The starting design is a helical minibinder of 87 residues, modelled against very short patch repair endonuclease from Deinococcus.

Target: MPDRLTKEQRSALMGRVRQKDTAPELALRSALHRRGLRFRKNVRGLPGSPDVVFPGAKVAVFVDGDFWHGRDFAAWSAKLQPFWKAKIERNIERDRGNVADLEALGWQVLRVWEKDVKKRLPDVVEEVASLVSARRAGRRVRAGAGLDVQATVRLG

Starting binder: LEHNDEPLTDPDDLIVELVRVIVAMRNGDVTDETKKYLINVMVQGMNMQASMEIPDPYLEEAIDIGMRVLAENGLVPEFMDENAKSQ

Predicted complex (target, then binder):
């Protein structure tokens, strides 16, 4: 069955609700700017549409809502109605797939929790700065090759 | 905010309805009735996506945005507490 809406009509509808920057996203970008880091936001050509992108360093940063992206999911998932639990599980798998796709394209990926941005912003900023600095020194960061790749560093 | 009492059966209709409710909530219509309605439309959307071999990416995005709007308006802790009783 053909779509009732054109791609342009769908995009216009989504434009009415997209691009609502969250307070944690704004805080992180402001702090990165004050730290002297130059970045781009909303790079649509990348898997998962990362919130902050450093093109020269090939570093992609996602700011994840704790509930929707399942922070400590095993500890609280039993509290959810099954329908919502399945949705959050699907989001977690989608996140893993997007990280894998970005890494296959040569990107380093950092996923940070909104709660950590709110409570430990200087630590988050320094982690981003350290990763970007290492990549700009002409080295592909060894984390993707051997140290903390499986975590895709969520604060730690 | 006017509620649609009949189930929506087309992904485009669900996208339109989700956008309408999300915009209303961002414009200040954050009553319990509107929050519950958004949840209802999102459940319809998730049921539709679960029945499809290839989920509609625009509908998936609209559902994700709806969940973010619910989280921004303080529903998440009560939703979690309520669900814990269903064990």
């Amino acid at each position: 069955m053909p779509d009732r809406l054109t791609k342009e009509q769908r995009s216009a509808l989504m434009g009415r609700v997209r691009q609502k920057d969250t307070a944690p996203e704004l805080a992180l970008r402001s702090a990165l700017h004050r730290r002297g880091l130059r970045f781009r936001k909303n790079v649509r050509g990348l898997p998962g549409s990362p919130d902050v992108v450093f093109p020269g360093a090939k570093v992609a940063v996602f700011v994840d809502g704790d509930f929707w992206h399942g922070r400590d999911f095993a500890a609280w998932s039993a509290k959810l109605q099954p329908f919502w639990k399945a949705k959050i599980e699907r989001n977690i798998e989608r996140d893993r797939g997007n990280v894998a796709d970005l890494e296959a394209l040569g990107w380093q990926v950092l996923r940070v929790w909104e709660k950590d941005v709110k409570k430990r912003l200087p630590d988050v900023v320094e982690e981003v700065a350290s990763l970007v600095s290492a990549r700009r020194a002409g080295r592909r960061v060894r984390a993707g090759a051997g140290l903390d790749v499986q975590a895709t560093v969520r604060l730690g | 905010l006017e509620h649609n009492d009949e189930p929506l059966t087309d992904p485009d209709d669900l996208i339109v309805e989700l956008v309408r409710v999300i915009v209303a909530m961002r414009n200040g219509d954050v009553t319990d009735e509107t929050k519950k309605y958004l949840i209802n439309v999102m459940v319809q959307g998730m049921n539709m996506q679960a029945s499809m071999e290839i989920p509609d990416p625009y509908l998936e995005e609209a559902i994700d945005i709806g969940m973010r709007v619910l989280a921004e308006n303080g529903l998440v802790p009560e939703f979690m507490d309520e669900n814990a009783k269903s064990q």

The binder's first helix lies along target L5, L13, R16 and V17. Its third helix offers acidic side chains to target R18, K87, R90 and R94, while the second and fourth meet a largely aromatic surface including target F67, W76 and F83. All structures and binding effects here are computed, not measured. Each mutant is made from and compared with the incumbent, the best design so far.

Does P to K at position 55 impair binding to the target?

Prediction: No, binding is left intact. The loop proline only grazes target R90, and lysine finds no lasting partner, so little contact is at stake. The starting design remains the incumbent.

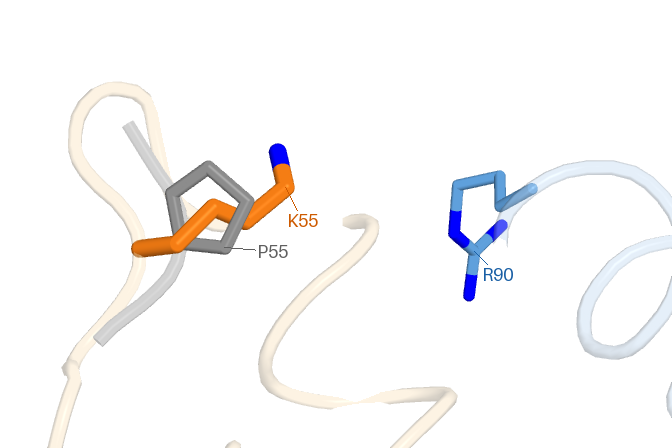
P to K at position 55, with the old side chain gray, the new one orange and target R90 blue. Only one of the repeated predictions is pictured each time, with dashes for its possible hydrogen bonds; the text goes by what most predictions agree on, which may be fewer bonds.

Does D to E at position 64 damage binding?

Prediction: It doesn't; binding improves. In helix 3, aspartate forms salt bridges with target K87 and R94. The longer glutamate instead rests against target W68, with a backbone hydrogen bond. The binder also shifts, rearranging helix 2 against target Q81, F83 and W84, so the gain may extend beyond one side chain. E64 is carried forward.

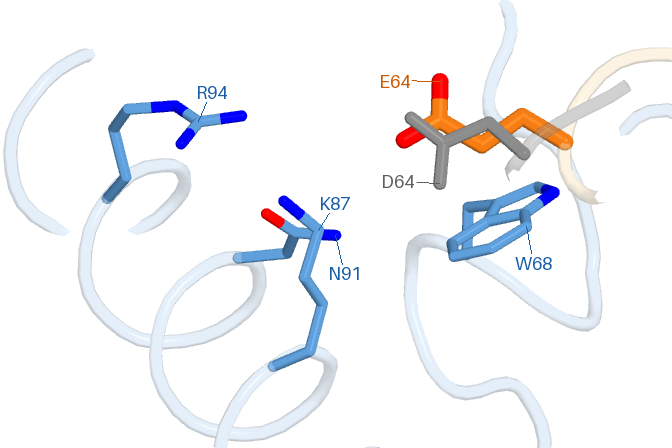
D to E at position 64, with target W68, K87, N91 and R94.

Is D to E at position 12 at least as good as the incumbent?

Prediction: Yes, it matches it. Either acid in helix 1 pairs with target R10 and hydrogen-bonds to the backbone of target L5. Added contact with target R4 brings no evident benefit, and D12 stays.

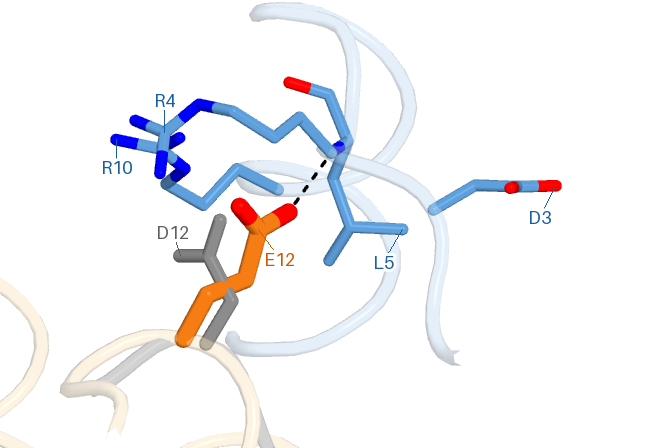
D to E at position 12, with target D3, R4, L5 and R10.

Are Y to D at position 58 and A to Q at position 71 together a help, a hindrance or neither?

Prediction: A help. Aspartate keeps tyrosine's contacts with target R10 and M14 and adds a salt bridge to that arginine. Glutamine only brushes target D66, F67 and K118, while binder E64 gains a salt bridge to target K87. Charge pairing plausibly contributes, but neither substitution can be credited alone. Both are kept.

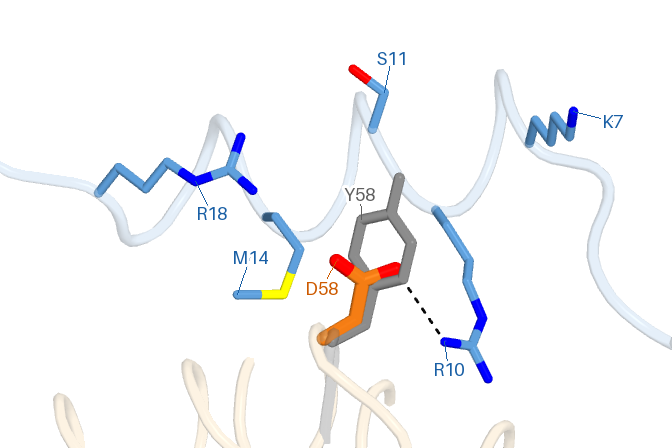
Y to D at position 58, with target K7, R10, S11, M14 and R18.

Does V to K at position 19 impair binding?

Prediction: Yes, severely. This helix 1 valine nestles against target L13, R16 and V17. Lysine reaches the same residues but brings positive charge beside the arginine, in otherwise greasy surroundings, which probably explains the penalty. V19 stays.

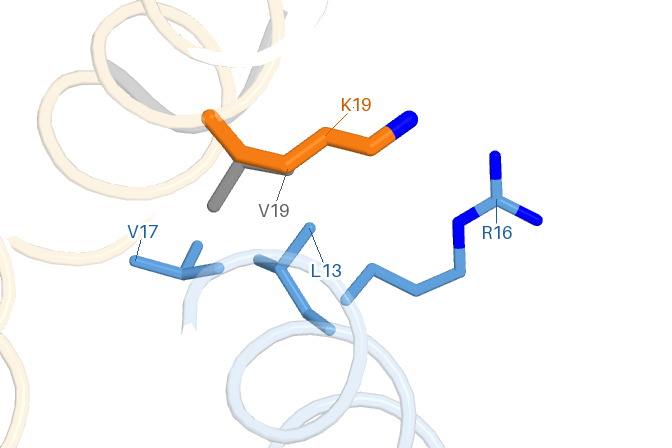
V to K at position 19, with target L13, R16 and V17.

Is binding damaged by V to I at position 16?

Prediction: It isn't; binding is stable. Valine in helix 1 skims target L5 and L13. The larger isoleucine makes firmer contact with the former, to no clear advantage. The incumbent stands.

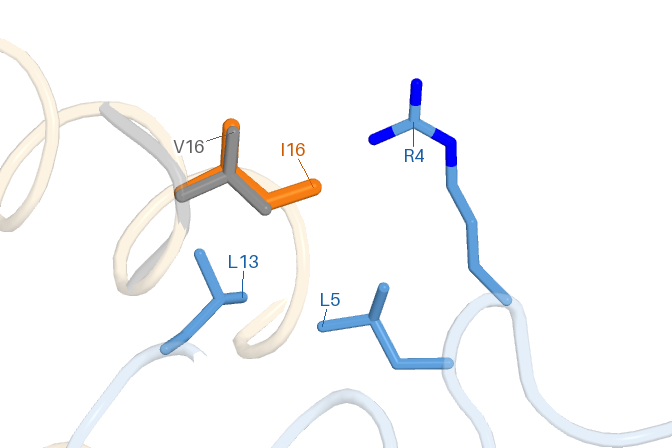
V to I at position 16, with target R4, L5 and L13.

Does I to P at position 22 clear the bar set by the incumbent?

Prediction: Yes, it draws level. Both residues lean on target V17. Proline often disrupts helices, yet this helix 1 contact survives in the model. I22 is retained.

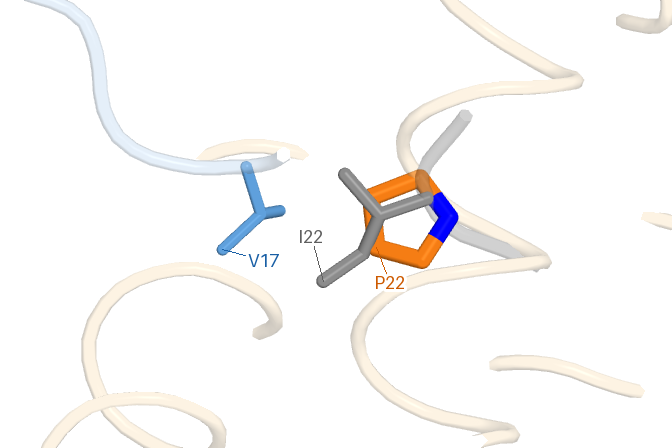
I to P at position 22, with target V17.

Does A to V at position 62 help, hinder or do neither?

Prediction: Neither, really. Both small nonpolar side chains meet target M14 from helix 3. New contacts elsewhere, with target R18 and D66, yield no net gain, so A62 stays.

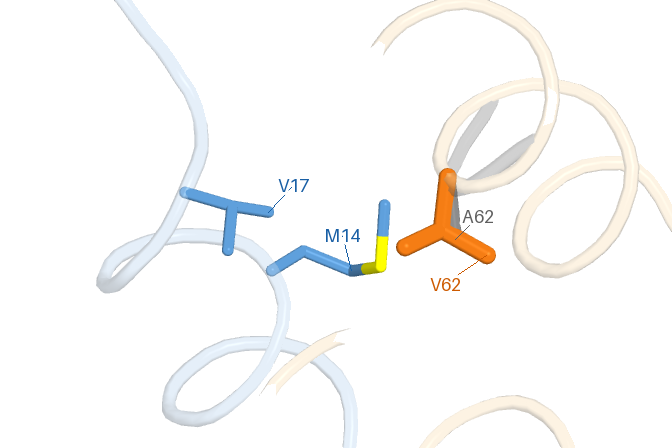
A to V at position 62, with target M14 and V17.

Do D to S at position 58 and I to M at position 65 impair binding?

Prediction: Yes, binding is impaired. Serine reduces the salt bridge with target R10 to a hydrogen bond, and methionine keeps isoleucine's contact with target V17 but not R18. Binder A62 also parts from target M14, and binder E64 loses its backbone hydrogen bond with target W68. Either substitution could be loosening helix 3, and neither is kept.

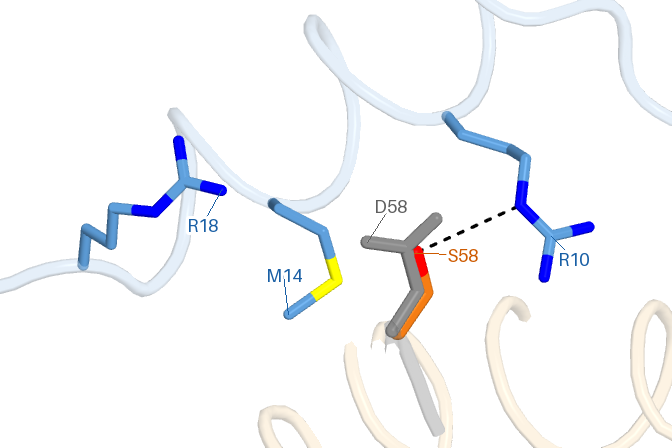
D to S at position 58, with target R10, M14 and R18.

Does F to G at position 79 damage binding?

Prediction: It doesn't; binding holds steady. The helix 4 ring lies against target F67, W76, K79 and L80, whereas glycine scarcely reaches the tryptophan. New contacts may compensate: binder R68 pairs with target E114, and binder P77 settles on target F67. The incumbent is unchanged.

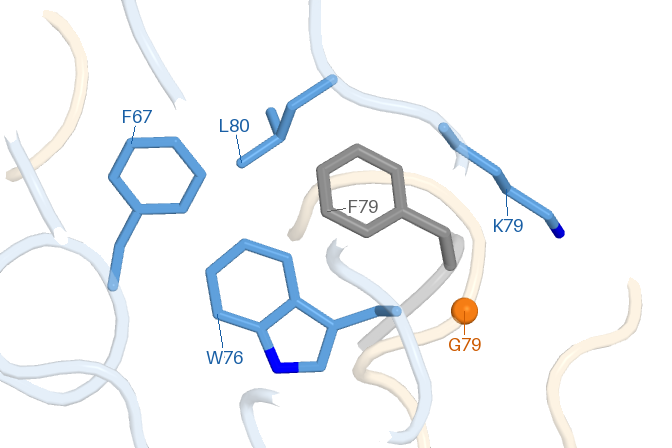
F to G at position 79, with target F67, W76, K79 and L80.

Does a mutant with D to W at position 56 and E to W at position 64 measure up to the incumbent?

Prediction: No, it falls short. In the loop, W56 touches target D3 instead of pairing with target R10, which also loses its salt bridge to binder D58. W64 lies among target F67, W68, W84 and I88 but gives up the salt bridge to target K87. The added bulk apparently cannot repay the lost charge pairs, though the blame cannot be divided. Both acids stay.

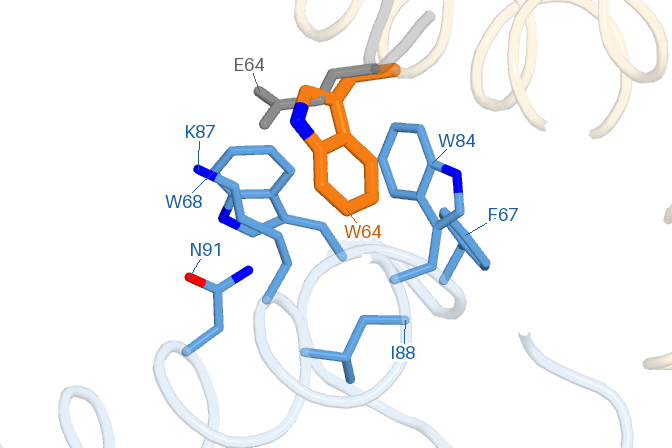
E to W at position 64, with target F67, W68, W84, K87, I88 and N91.

What is the verdict on D to A at position 58 with F to Q at position 79: help, hindrance or neither?

Prediction: A hindrance. Alanine forfeits the salt bridge to target R10 and hardly reaches target M14. Glutamine holds none of the ring's contacts, and binder M80 comes away from target D66, F67 and W76. Either site may contribute, and both substitutions are dropped.

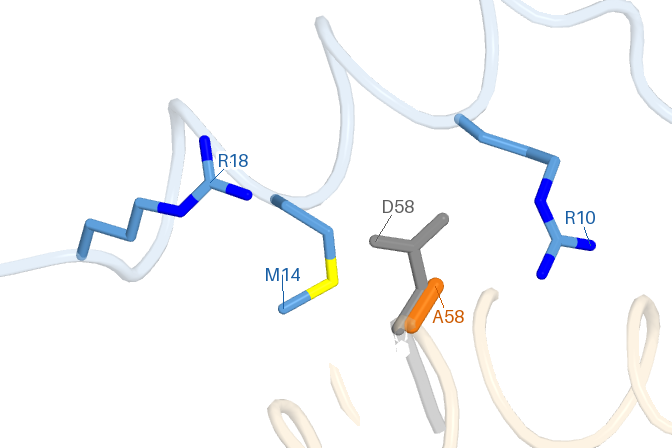
D to A at position 58, with target R10, M14 and R18.

Is binding impaired by A to Y at position 50?

Prediction: Yes, greatly. Alanine in helix 2 sits against target Q81, while tyrosine finds no stable contact. The binder moves, losing hydrogen bonds with target Q19, Q81 and W84, which suggests that the ring is too large for the previous fit. A50 stays.

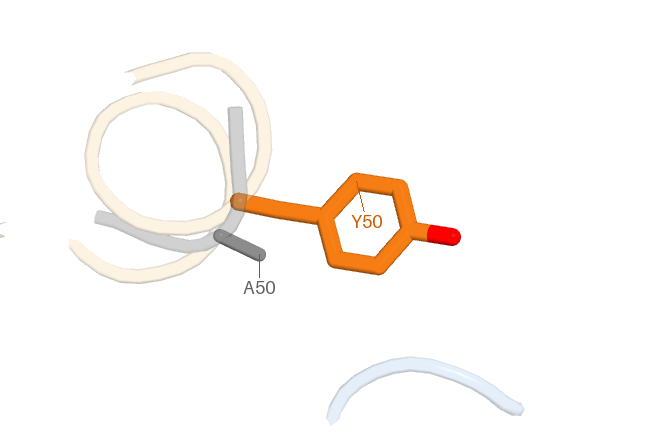
A to Y at position 50, with the old binder laid onto the new pose.

Does F to Q at position 79 alone damage binding?

Prediction: It does; binding suffers badly. The ring's contacts with target F67, W76, K79 and L80 vanish, and binder A50 and M80 lose contacts too. Since glycine is tolerated, losing the ring cannot be the whole cause; glutamine may not allow the same compensation. The contacts do not settle why the penalty is milder alongside alanine at position 58. F79 stays.

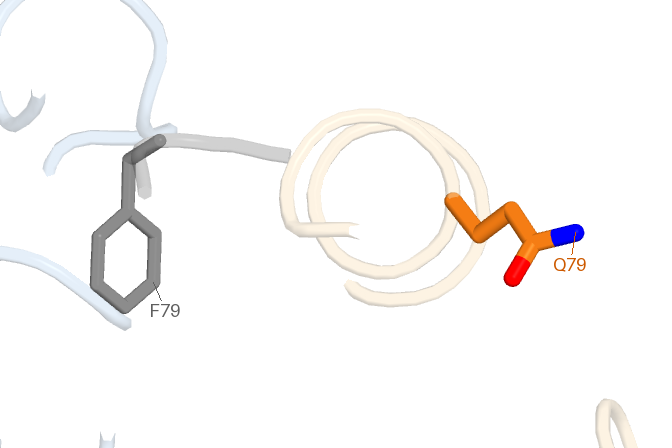
F to Q at position 79, with the old binder laid onto the new pose.

Is R to K at position 68 at least a match for the incumbent?

Prediction: Yes, it is about equal. Arginine in helix 3 lightly touches target T22 and W68. Lysine keeps the charge and sits more firmly on the tryptophan, while binder E64 loses some contact with target K87. R68 is retained.

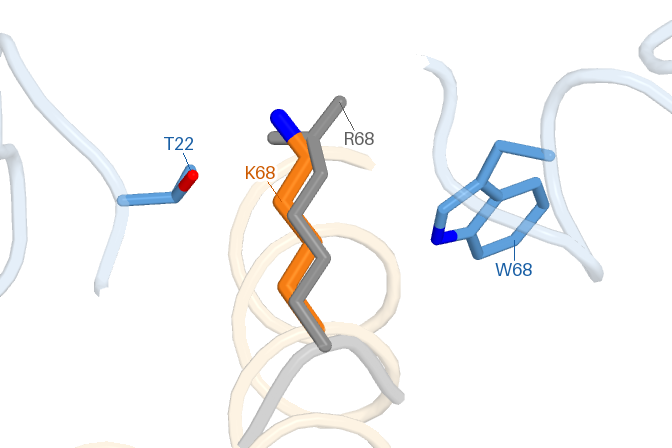
R to K at position 68, with target T22 and W68.

Is Q to E at position 71 a help, a hindrance or neither?

Prediction: A help. Where glutamine in helix 3 only skirts the surface, glutamate hydrogen-bonds to the backbone of target D66 and F67 and rests against the latter. Carboxylates are good acceptors for backbone NH groups, which may outweigh repulsion from nearby target D66 and E114. Helix 4 also changes partners: binder F79 leaves target F67 and W76, while binder M80 and D81 engage target K79. E71 is kept.

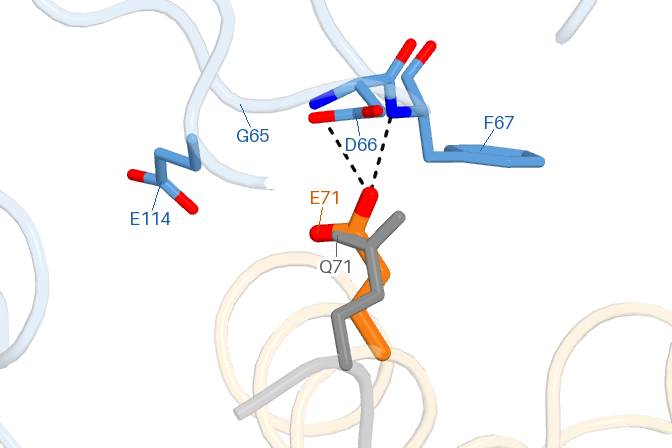
Q to E at position 71, with target G65, D66, F67 and E114.

The best design overall carries D58, E64 and E71. It is predicted to bind far better than the start, with a confidently modelled interface.

Final binder: LEHNDEPLTDPDDLIVELVRVIVAMRNGDVTDETKKYLINVMVQGMNMQASMEIPDPDLEEAIEIGMRVLEENGLVPEFMDENAKSQ

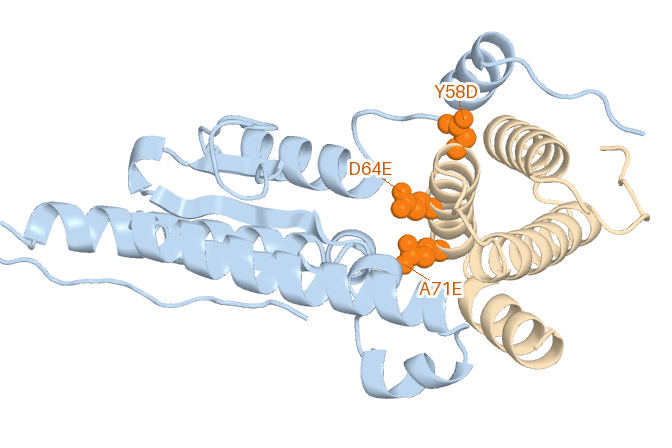
The final complex, with the target pale blue, the binder pale orange and side chains that differ from the start as orange spheres.

Against this target, the predictions favor acids facing its basic residues: binder D10 at target R4, binder D12, D56 and D58 around target R10, binder E61 at target R18, and binder E60 and E64 at target K87. Reach seems to matter too, since glutamate beats aspartate at position 64, where it meets target W68. At position 71 they favor glutamate, bonded to the target's backbone.

Between the charges, the models place nonpolar binder residues: V19, I22, A62 and I65 along target L13 to R18, and M46, I63 and M67 against target F67, W68 and W84. Binder positions 16, 22, 55, 62 and 68 tolerate the substitutions tried, without gain. The predictions favor keeping position 50 small, and avoiding lysine at 19, glutamine at 79 and combinations that remove the acids at 56, 58 or 64.